# Fitting a nanobody to a MobA-like NTP transferase

This site posed a problem of mixed chemistry. Aromatic and sulfur-containing side chains lay among charged groups on several helices and loops, so a binder had to cover nonpolar surface while leaving polar groups with either water or a partner. The target was a MobA-like NTP transferase domain-containing protein from the Patescibacteria group.

Target sequence: MNLASFPRIGVVILAAGKGTRMQSAIPKVMHELGGKPLIDHLVSHVEAAHVCEKPVVVVAADSNAVQEYLGERVVYVVQEHQRGTGDAVRVTESALRGAADHVVVLYGDMPFLSAESIRKLTDTHTQERNTLTFMTATTPDFDDWRSVFYAFGRVVRGASQNVKRVVELKDATETEKTIREVCTCYFCFDAEWLWSHLRLLSNSNAQGEYYLVDLVQMAIDEGERVGTVDVPLQEAVGINSKQDFDAVFHSLEVHYED

Starting nanobody: QVQLVESGGGLVQPGGSLRLSCAASGFIFKVFIMNWVRQPPGKGLEWVSGILPDGKFATYADSVEGRFTIIRDNDKKMVYLQMTSLKTEDTAVYYCARELLYFRGGEFSSEWVEGQGTQVTVSS

This is the structural model for those sequences.
């Protein structure tokens, strides 16, 4: 009789996205922070978390820069057409279905996510037996460098502190816009639920894209167990432009010197 | 409702200066990126400049860098474009634009709301 094994965790890092304001010929995730590409910071933190052997990195078809840099540290999957984060995860199904029990989704342009927070996400997901678990961060305000979080979806909770919905800024009521708990869109999924529900995503939105975050409401509507983990606000920071990088890096350096 | 009202345009000779103003209302001004875009005669919109919510970082199109300065006043909900060393190719309708951001994981998506515009004509 085999002892119960720990769940096998697949880690997916999305690295095919186009930056709105980077204005550069190289992939967004290859821009450097502290002498290393953004993607290397995140891959190093995944390696330090010890939750998987190799993460799967989703790359764009039109560049080999990520592959040339990371070499054999990771497994690569090409997203031929950037049709949203849901599509980016869908293209990993052939690599992960049957090989992973839980799927973690991270973003290569968010270099500050710690190994500790990655483990907290996976441990919580497993211990609570959630179908879906996601990271939240809570900002004290939307001033200064924290203004970047105003663009994030709001976590709306019920009276028992359960997640009722994640509401996008453009759809939020005035009251909902004041909510300071935001969705970072770092997810851990039950793998079979993920693969079966990715097909159900709609692209009937202004961008015509398939968004992974839409799975949160789907899980809630189905009565599935949806959990959250709170992470330090600084770990939820993404890099969208060179100026965003400079402003955020200066602010984080000041706050991290303790 | 979101409203953006530009002013300060006019006729100016090459080498001259103008200061454009944009009064914003109907949204929480201090959390949005603000931009100037322009539409030259017979052409599409082109981005001119943007400024981050706290006003401390600004970016410029190559064609205007060193000549134009974007400034915001969050208390007054105003955006300005100080233009100097104007060239005939700067002739355009200039629009103040709010960049509506939303985050769906890994990337920001943006939608733009422009004002009515103000005409700048640089001609000898």
């Amino acid at each position: 009789m085999n002892l119960a094994s720990f769940p096998r965790i697949g880690v997916v890092i999305l690295a095919a996205g186009k930056g709105t304001r980077m204005q550069s010929a190289i992939p967004k995730v290859m821009h450097e922070l502290g002498g290393k590409p953004l993607i290397d910071h995140l891959v190093s933190h995944v390696e330090a978390a010890h939750v998987c052997e190799k993460p799967v990195v989703v790359v764009a078809a039109d560049s080999n820069a990520v592959q040339e840099y990371l070499g054999e540290r990771v497994v690569y999957v090409v997203q031929e057409h950037q049709r949203g984060t849901g599509d980016a995860v869908r293209v990993t199904e052939s690599a992960l279905r049957g090989a992973a029990d839980h799927v973690v989704v991270l973003y290569g342009d968010m270099p500050f996510l710690s190994a500790e927070s990655i483990r907290k996400l996976t441990d919580t997901h497993t211990q609570e037996r959630n179908t879906l678990t996601f990271m939240t961060a809570t900002t004290p305000d939307f001033d200064d460098w924290r203004s970047v979080f105003y663009a994030f979806g709001r976590v709306v909770r019920g009276a028992s502190q359960n997640v009722k919905r994640v509401v996008e800024l453009k759809d939020a009521t005035e009251t909902e816009k004041t909510i300071r708990e935001v969705c970072t869109c770092y997810f851990c999924f039950d793998a079979e639920w993920l693969w079966s529900h990715l097909r159900l995503l709609s692209n009937s939105n202004a961008q015509g894209e398939y968004y992974l975050v839409d799975l949160v409401q789907m899980a809630i509507d189905e009565g599935e167990r949806v959990g959250t983990v709170d992470v330090p606000l600084q770990e939820a920071v993404g890099i969208n432009s060179k100026q965003d990088f400079d402003a955020v890096f200066h602010s984080l350096e000041v706050h991290y010197e303790d | 409702q979101v409203q953006l009202v530009e002013s300060g345009g006019g006729l100016v000779q090459p080498g001259g200066s103008l200061r454009l103003s944009c009064a914003a209302s109907g949204f929480i001004f201090k959390v949005f990126i603000m931009n100037w875009v322009r539409q030259p005669p017979g052409k599409g919109l082109e981005w001119v400049s943007g400024i981050l919510p706290d006003g401390k970082f600004a970016t410029y199109a190559d064609s205007v860098e060193g000549r134009f300065t974007i400034i915001r006043d969050n208390d007054k909900k105003m955006v300005y474009l100080q233009m100097t060393s104007l060239k005939t190719e700067d002739t355009a309708v200039y629009y103040c634009a709010r960049e509506l951001l939303y985050f769906r994981g890994g990337e920001f998506s943006s939608e733009w709301v422009e004002g009515q515009g103000t005409q700048v004509t640089v001609s000898s």

Nothing here was measured in an experiment; all structures and binding effects were predicted by computation. Residues are numbered sequentially along each chain, not by an antibody scheme. Each candidate was made from, and compared with, the best design up to that point, called the reference.

## 1. Tyrosine in place of Asn35

Tyrosine in place of the binder's Asn35 weakened predicted binding, and the starting design remained the reference. The asparagine had only grazed the target's Arg21. The candidate could not be placed reliably on the target, so its contacts offered no explanation.

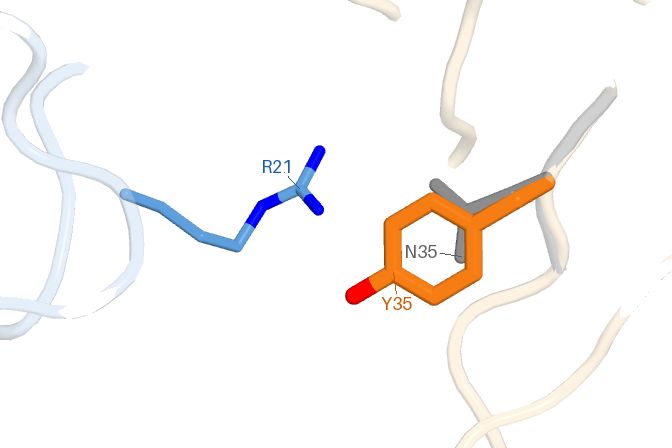
Tyrosine in place of Asn35, overlaid on the earlier pose near target Arg21, with the old side chain gray, the new one orange and target residues blue. Dashes in these pictures mark polar contacts in a single prediction; the text counts only contacts that most of the models share.

## 2. Tyrosine in place of Val31

Predicted binding was weaker with tyrosine in place of Val31, so valine stayed. It had rested against the ring of the target's Tyr150, whereas the candidate had no dependable binding pose. A large aromatic group may have been a poor fit where a compact side chain had sat.

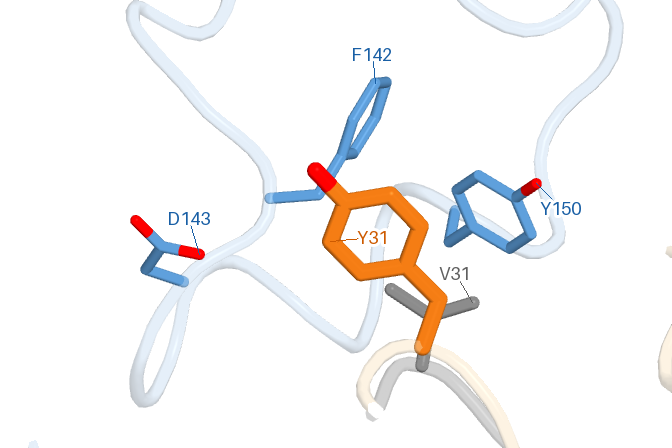
Tyrosine in place of Val31, with target Phe142, Asp143 and Tyr150.

## 3. Tyrosine in place of Phe103

Tyrosine in place of Phe103 gave stronger predicted binding, and this candidate became the reference. The ring kept phenylalanine's packing against the target's Met110, Phe152 and Cys185, along with the main-chain hydrogen bond to target Ala151. It also reached target Thr184 and hydrogen-bonded to its backbone.

The added hydroxyl probably found a polar partner without sacrificing the nonpolar fit. Nearby, binder Tyr102 gained contact with target Leu169, and the hydrogen bond to target Gln207 passed from binder Tyr102 to Arg104.

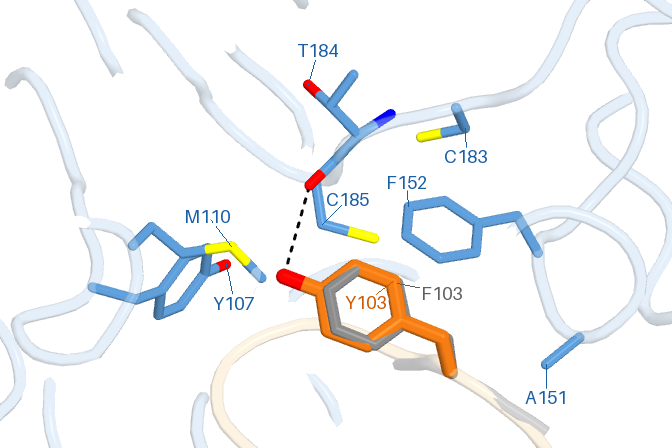
Tyrosine in place of Phe103, among target residues including Met110, Ala151, Phe152, Thr184 and Cys185.

## 4. Tryptophan in place of Pro53

With tryptophan in place of Pro53, predicted binding was stronger, and the mutation was carried forward. Proline had lain against the target's Ser147; the indole held that contact and extended to Val148 on the same helix. Covering more nonpolar surface was a plausible source of the gain.

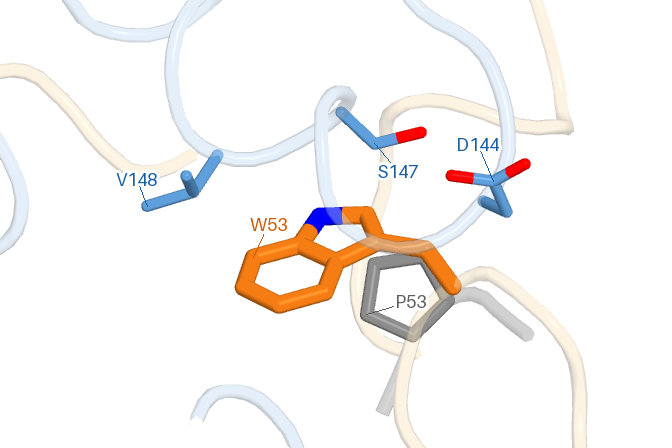
Tryptophan in place of Pro53, beside target Asp144, Ser147 and Val148.

## 5. Isoleucine in place of Gly105

Isoleucine in place of Gly105 made predicted binding much weaker and was discarded. Glycine had sat just within reach of the target's Thr85, Tyr107 and Cys185, and no trustworthy pose emerged after the mutation. The loop may have needed glycine's small size, or backbone angles that a branched residue adopts poorly.

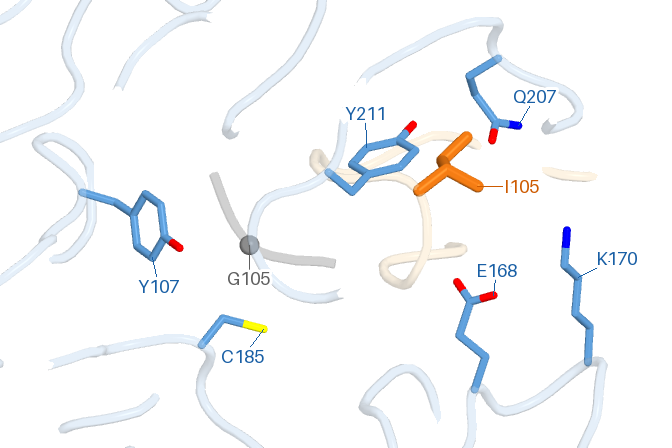
Isoleucine in place of Gly105, overlaid on the earlier pose with target Tyr107, Glu168, Lys170, Cys185, Gln207 and Tyr211.

## 6. Proline in place of Leu101

The candidate with proline in place of Leu101 was predicted to bind much more weakly, leaving the reference unchanged. Leucine had only brushed the target's Arg21, Ala151 and Leu169. Proline packed against Ala151, and binder Tyr103 regained contacts with target Thr184 that had lapsed in the reference.

However, binder Leu100 lost its packing on target Tyr150, and binder Phe108 lost target Val148. Proline restricts the backbone and removes an amide hydrogen, so it may have reshaped the loop at its neighbours' expense.

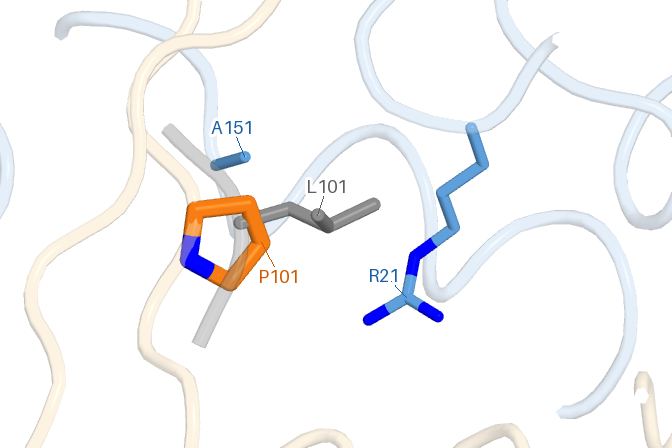
Proline in place of Leu101, near target Arg21 and Ala151.

## 7. Methionine in place of Phe32

Methionine in place of Phe32 strengthened predicted binding and was kept. Although Phe32 had touched target Tyr150 in the starting design, it had no consistent target contact in the reference, and neither did methionine. Binder Trp53 gained a hydrogen bond to the backbone of target Asp144, suggesting an indirect effect on how the neighbouring loops settled.

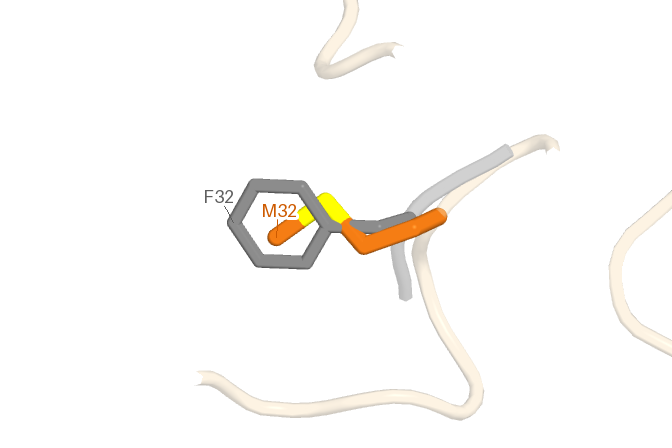
Methionine in place of Phe32, with no target residue close enough to draw.

## 8. Tryptophan in place of Val31

Predicted binding became much weaker with tryptophan in place of Val31, and valine was again retained. The indole kept contact with target Tyr150 and added Phe142. Elsewhere, target Gln243 lost its packing with binder Leu52 and its hydrogen bond with binder Thr59. The bond from binder Trp53 to target Asp144 also disappeared, and binder Arg104 approached the similarly charged target Lys170.

Together with the tyrosine result, this suggested that bulk at position 31 disturbed the seating of the whole nanobody.

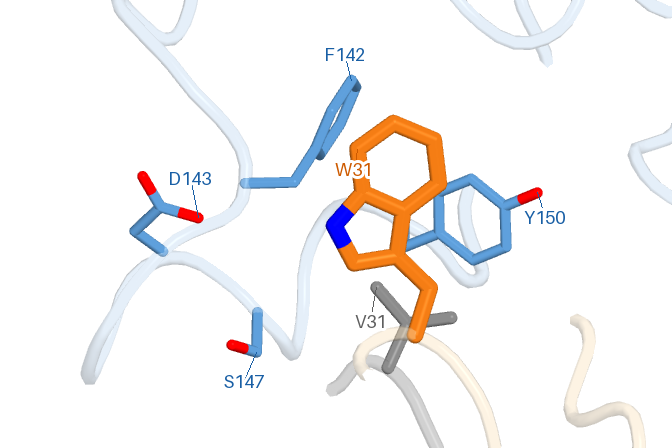
Tryptophan in place of Val31, with target Phe142, Asp143, Ser147 and Tyr150.

## 9. Histidine in place of Gly105

Histidine in place of Gly105 led to weaker predicted binding and was not adopted. Where glycine had made only glancing contacts, histidine hydrogen-bonded to the target's Glu168 and packed against its Tyr211 and Val213.

Meanwhile, binder Arg104 lost Tyr211 and came near the positive charge of target Lys170, and binder Glu107 lost its hydrogen bonds to the backbone of target Lys18 and Gly19. As with isoleucine, the loop seemed to accommodate a side chain poorly here.

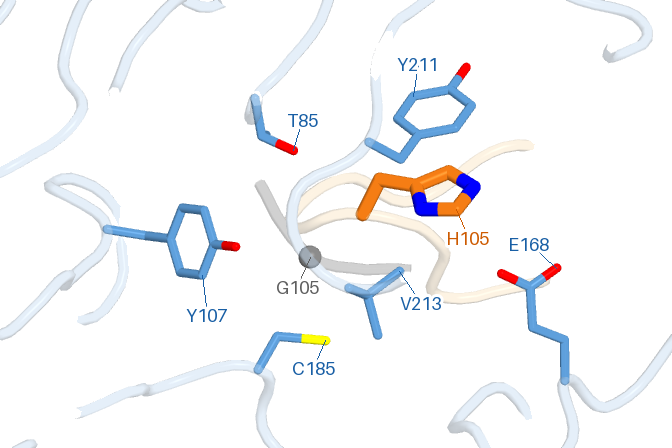
Histidine in place of Gly105, among target residues including Glu168, Tyr211 and Val213.

## 10. Isoleucine in place of Gly106

Much weaker predicted binding followed from isoleucine in place of Gly106, so the reference stood. Glycine had lightly touched the target's Lys28, Thr85, Tyr107 and Asp109. Isoleucine packed against target Leu14, Thr85 and Tyr107, and its backbone hydrogen-bonded to Lys28.

These added contacts did not explain the loss. Backbone strain was one possibility, and displacing water from charged groups was another.

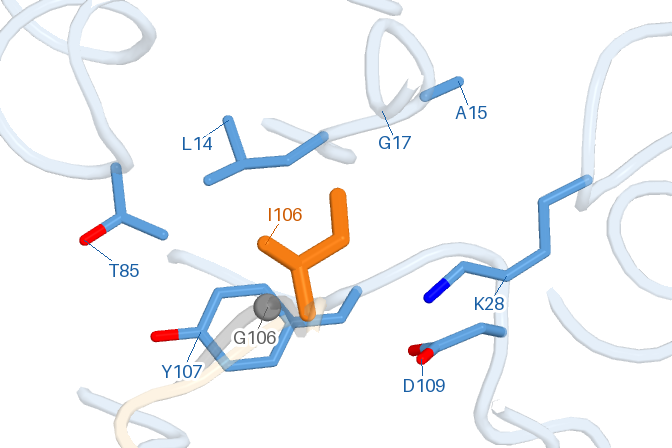
Isoleucine in place of Gly106, with target residues including Leu14, Lys28, Thr85, Tyr107 and Asp109.

## 11. Tyrosine in place of Trp53

Tyrosine in place of Trp53 left predicted binding about the same, and tryptophan stayed. Tyrosine preserved the packing against target Ser147 and Val148 but lacked the hydrogen bond to the Asp144 backbone. Aromatic coverage of the helix therefore appeared to matter more than that bond.

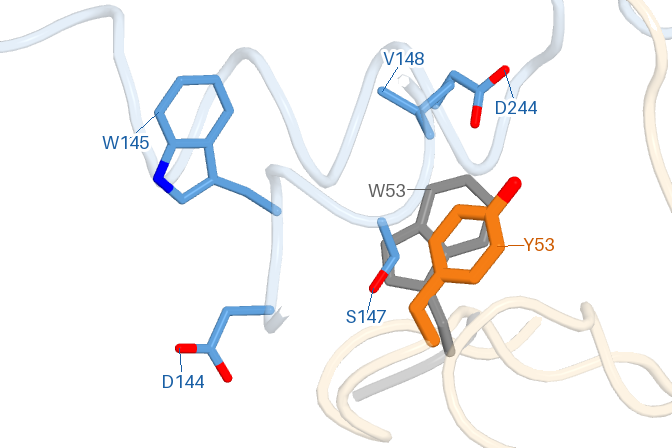
Tyrosine in place of Trp53, beside target Asp144, Trp145, Ser147, Val148 and Asp244.

## 12. Threonine in place of Arg104

Predicted binding was essentially unchanged with threonine in place of Arg104, and the reference kept arginine. Threonine still touched target Tyr211 but gave up arginine's packing and salt bridge with target Glu168. Binder Glu107 also lost its bonds to the backbone of target Lys18 and Gly19. The salt bridge may have contributed little overall, since pairing charges means partly stripping them of water.

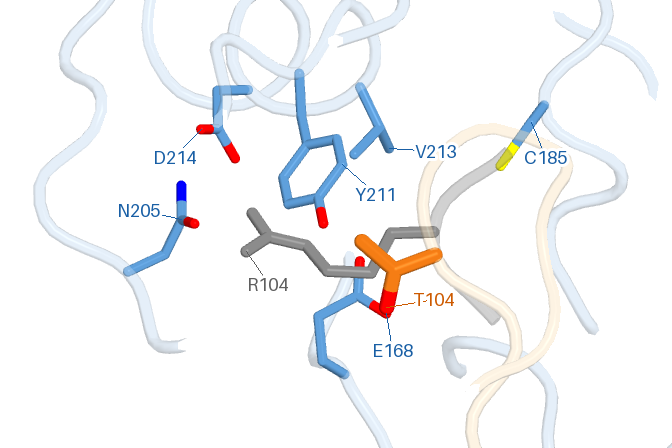
Threonine in place of Arg104, with target residues including Glu168 and Tyr211.

## 13. Asparagine in place of Gly55

Asparagine in place of Gly55 produced stronger predicted binding and a new reference. Neither residue made lasting contact with the target, but their surroundings shifted. Binder Trp53 gained packing against target Trp145 and Ala247 while losing Ser147 and its hydrogen bond to Asp144. Binder Val31 picked up Ser147, and binder Phe57 lost target Asp246.

The benefit was probably indirect, perhaps through a loop shape that seated the indole better.

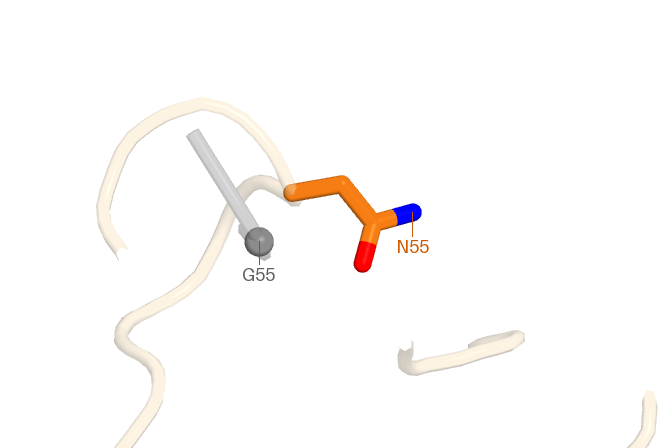
Asparagine in place of Gly55, with no target residue near enough to show.

## 14. Serine in place of Leu52

With serine in place of Leu52, predicted binding was much weaker, and leucine was retained. Leucine had packed against target Gln243, which serine scarcely reached. Binder Trp53 recovered its earlier contacts with target Asp144 and Ser147, as did binder Phe57 with target Asp246, without making up the loss. Leucine's nonpolar bulk may have both covered Gln243 and supported its own loop.

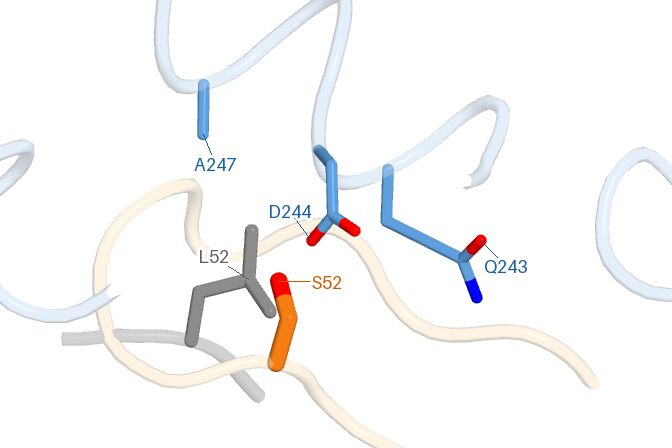
Serine in place of Leu52, near target Gln243, Asp244 and Ala247.

## The resulting design and what the target favored

The best design was candidate 13, which carried methionine in place of Phe32, tryptophan in place of Pro53, asparagine in place of Gly55 and tyrosine in place of Phe103. Its predicted binding was much stronger than the starting nanobody's, and its interface was modelled with confidence.

Final sequence: QVQLVESGGGLVQPGGSLRLSCAASGFIFKVMIMNWVRQPPGKGLEWVSGILWDNKFATYADSVEGRFTIIRDNDKKMVYLQMTSLKTEDTAVYYCARELLYYRGGEFSSEWVEGQGTQVTVSS

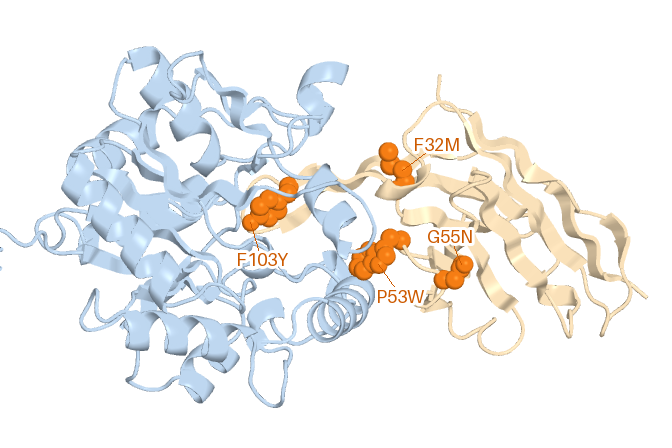
The final complex, with the target pale blue, the binder pale orange and side chains that differ from the start as orange spheres.

The predictions favored tyrosine at binder position 103, with its ring against target Met110, Phe152 and Cys185 and a hydrogen bond to the Thr184 backbone. They also favored an aromatic residue at 53 against target Val148, leucine over serine at 52 beside target Gln243, and compact valine at 31 against target Tyr150. Methionine at 32 and asparagine at 55 appeared to help indirectly, while 104 accepted either arginine or threonine.

Binder Ile28, Phe57, Leu100, Tyr102 and Phe108 supplied further packing, and Lys30 and Glu99 formed salt bridges with target Asp143 and Arg21, respectively, although none of these positions was varied.

The predictions disfavored large aromatics at 31, tyrosine at 35, proline at 101 and bulky replacements for Gly105 or Gly106. Extra contacts at a mutated residue were not enough: predicted binding tended to suffer when they came at the cost of the surrounding fit.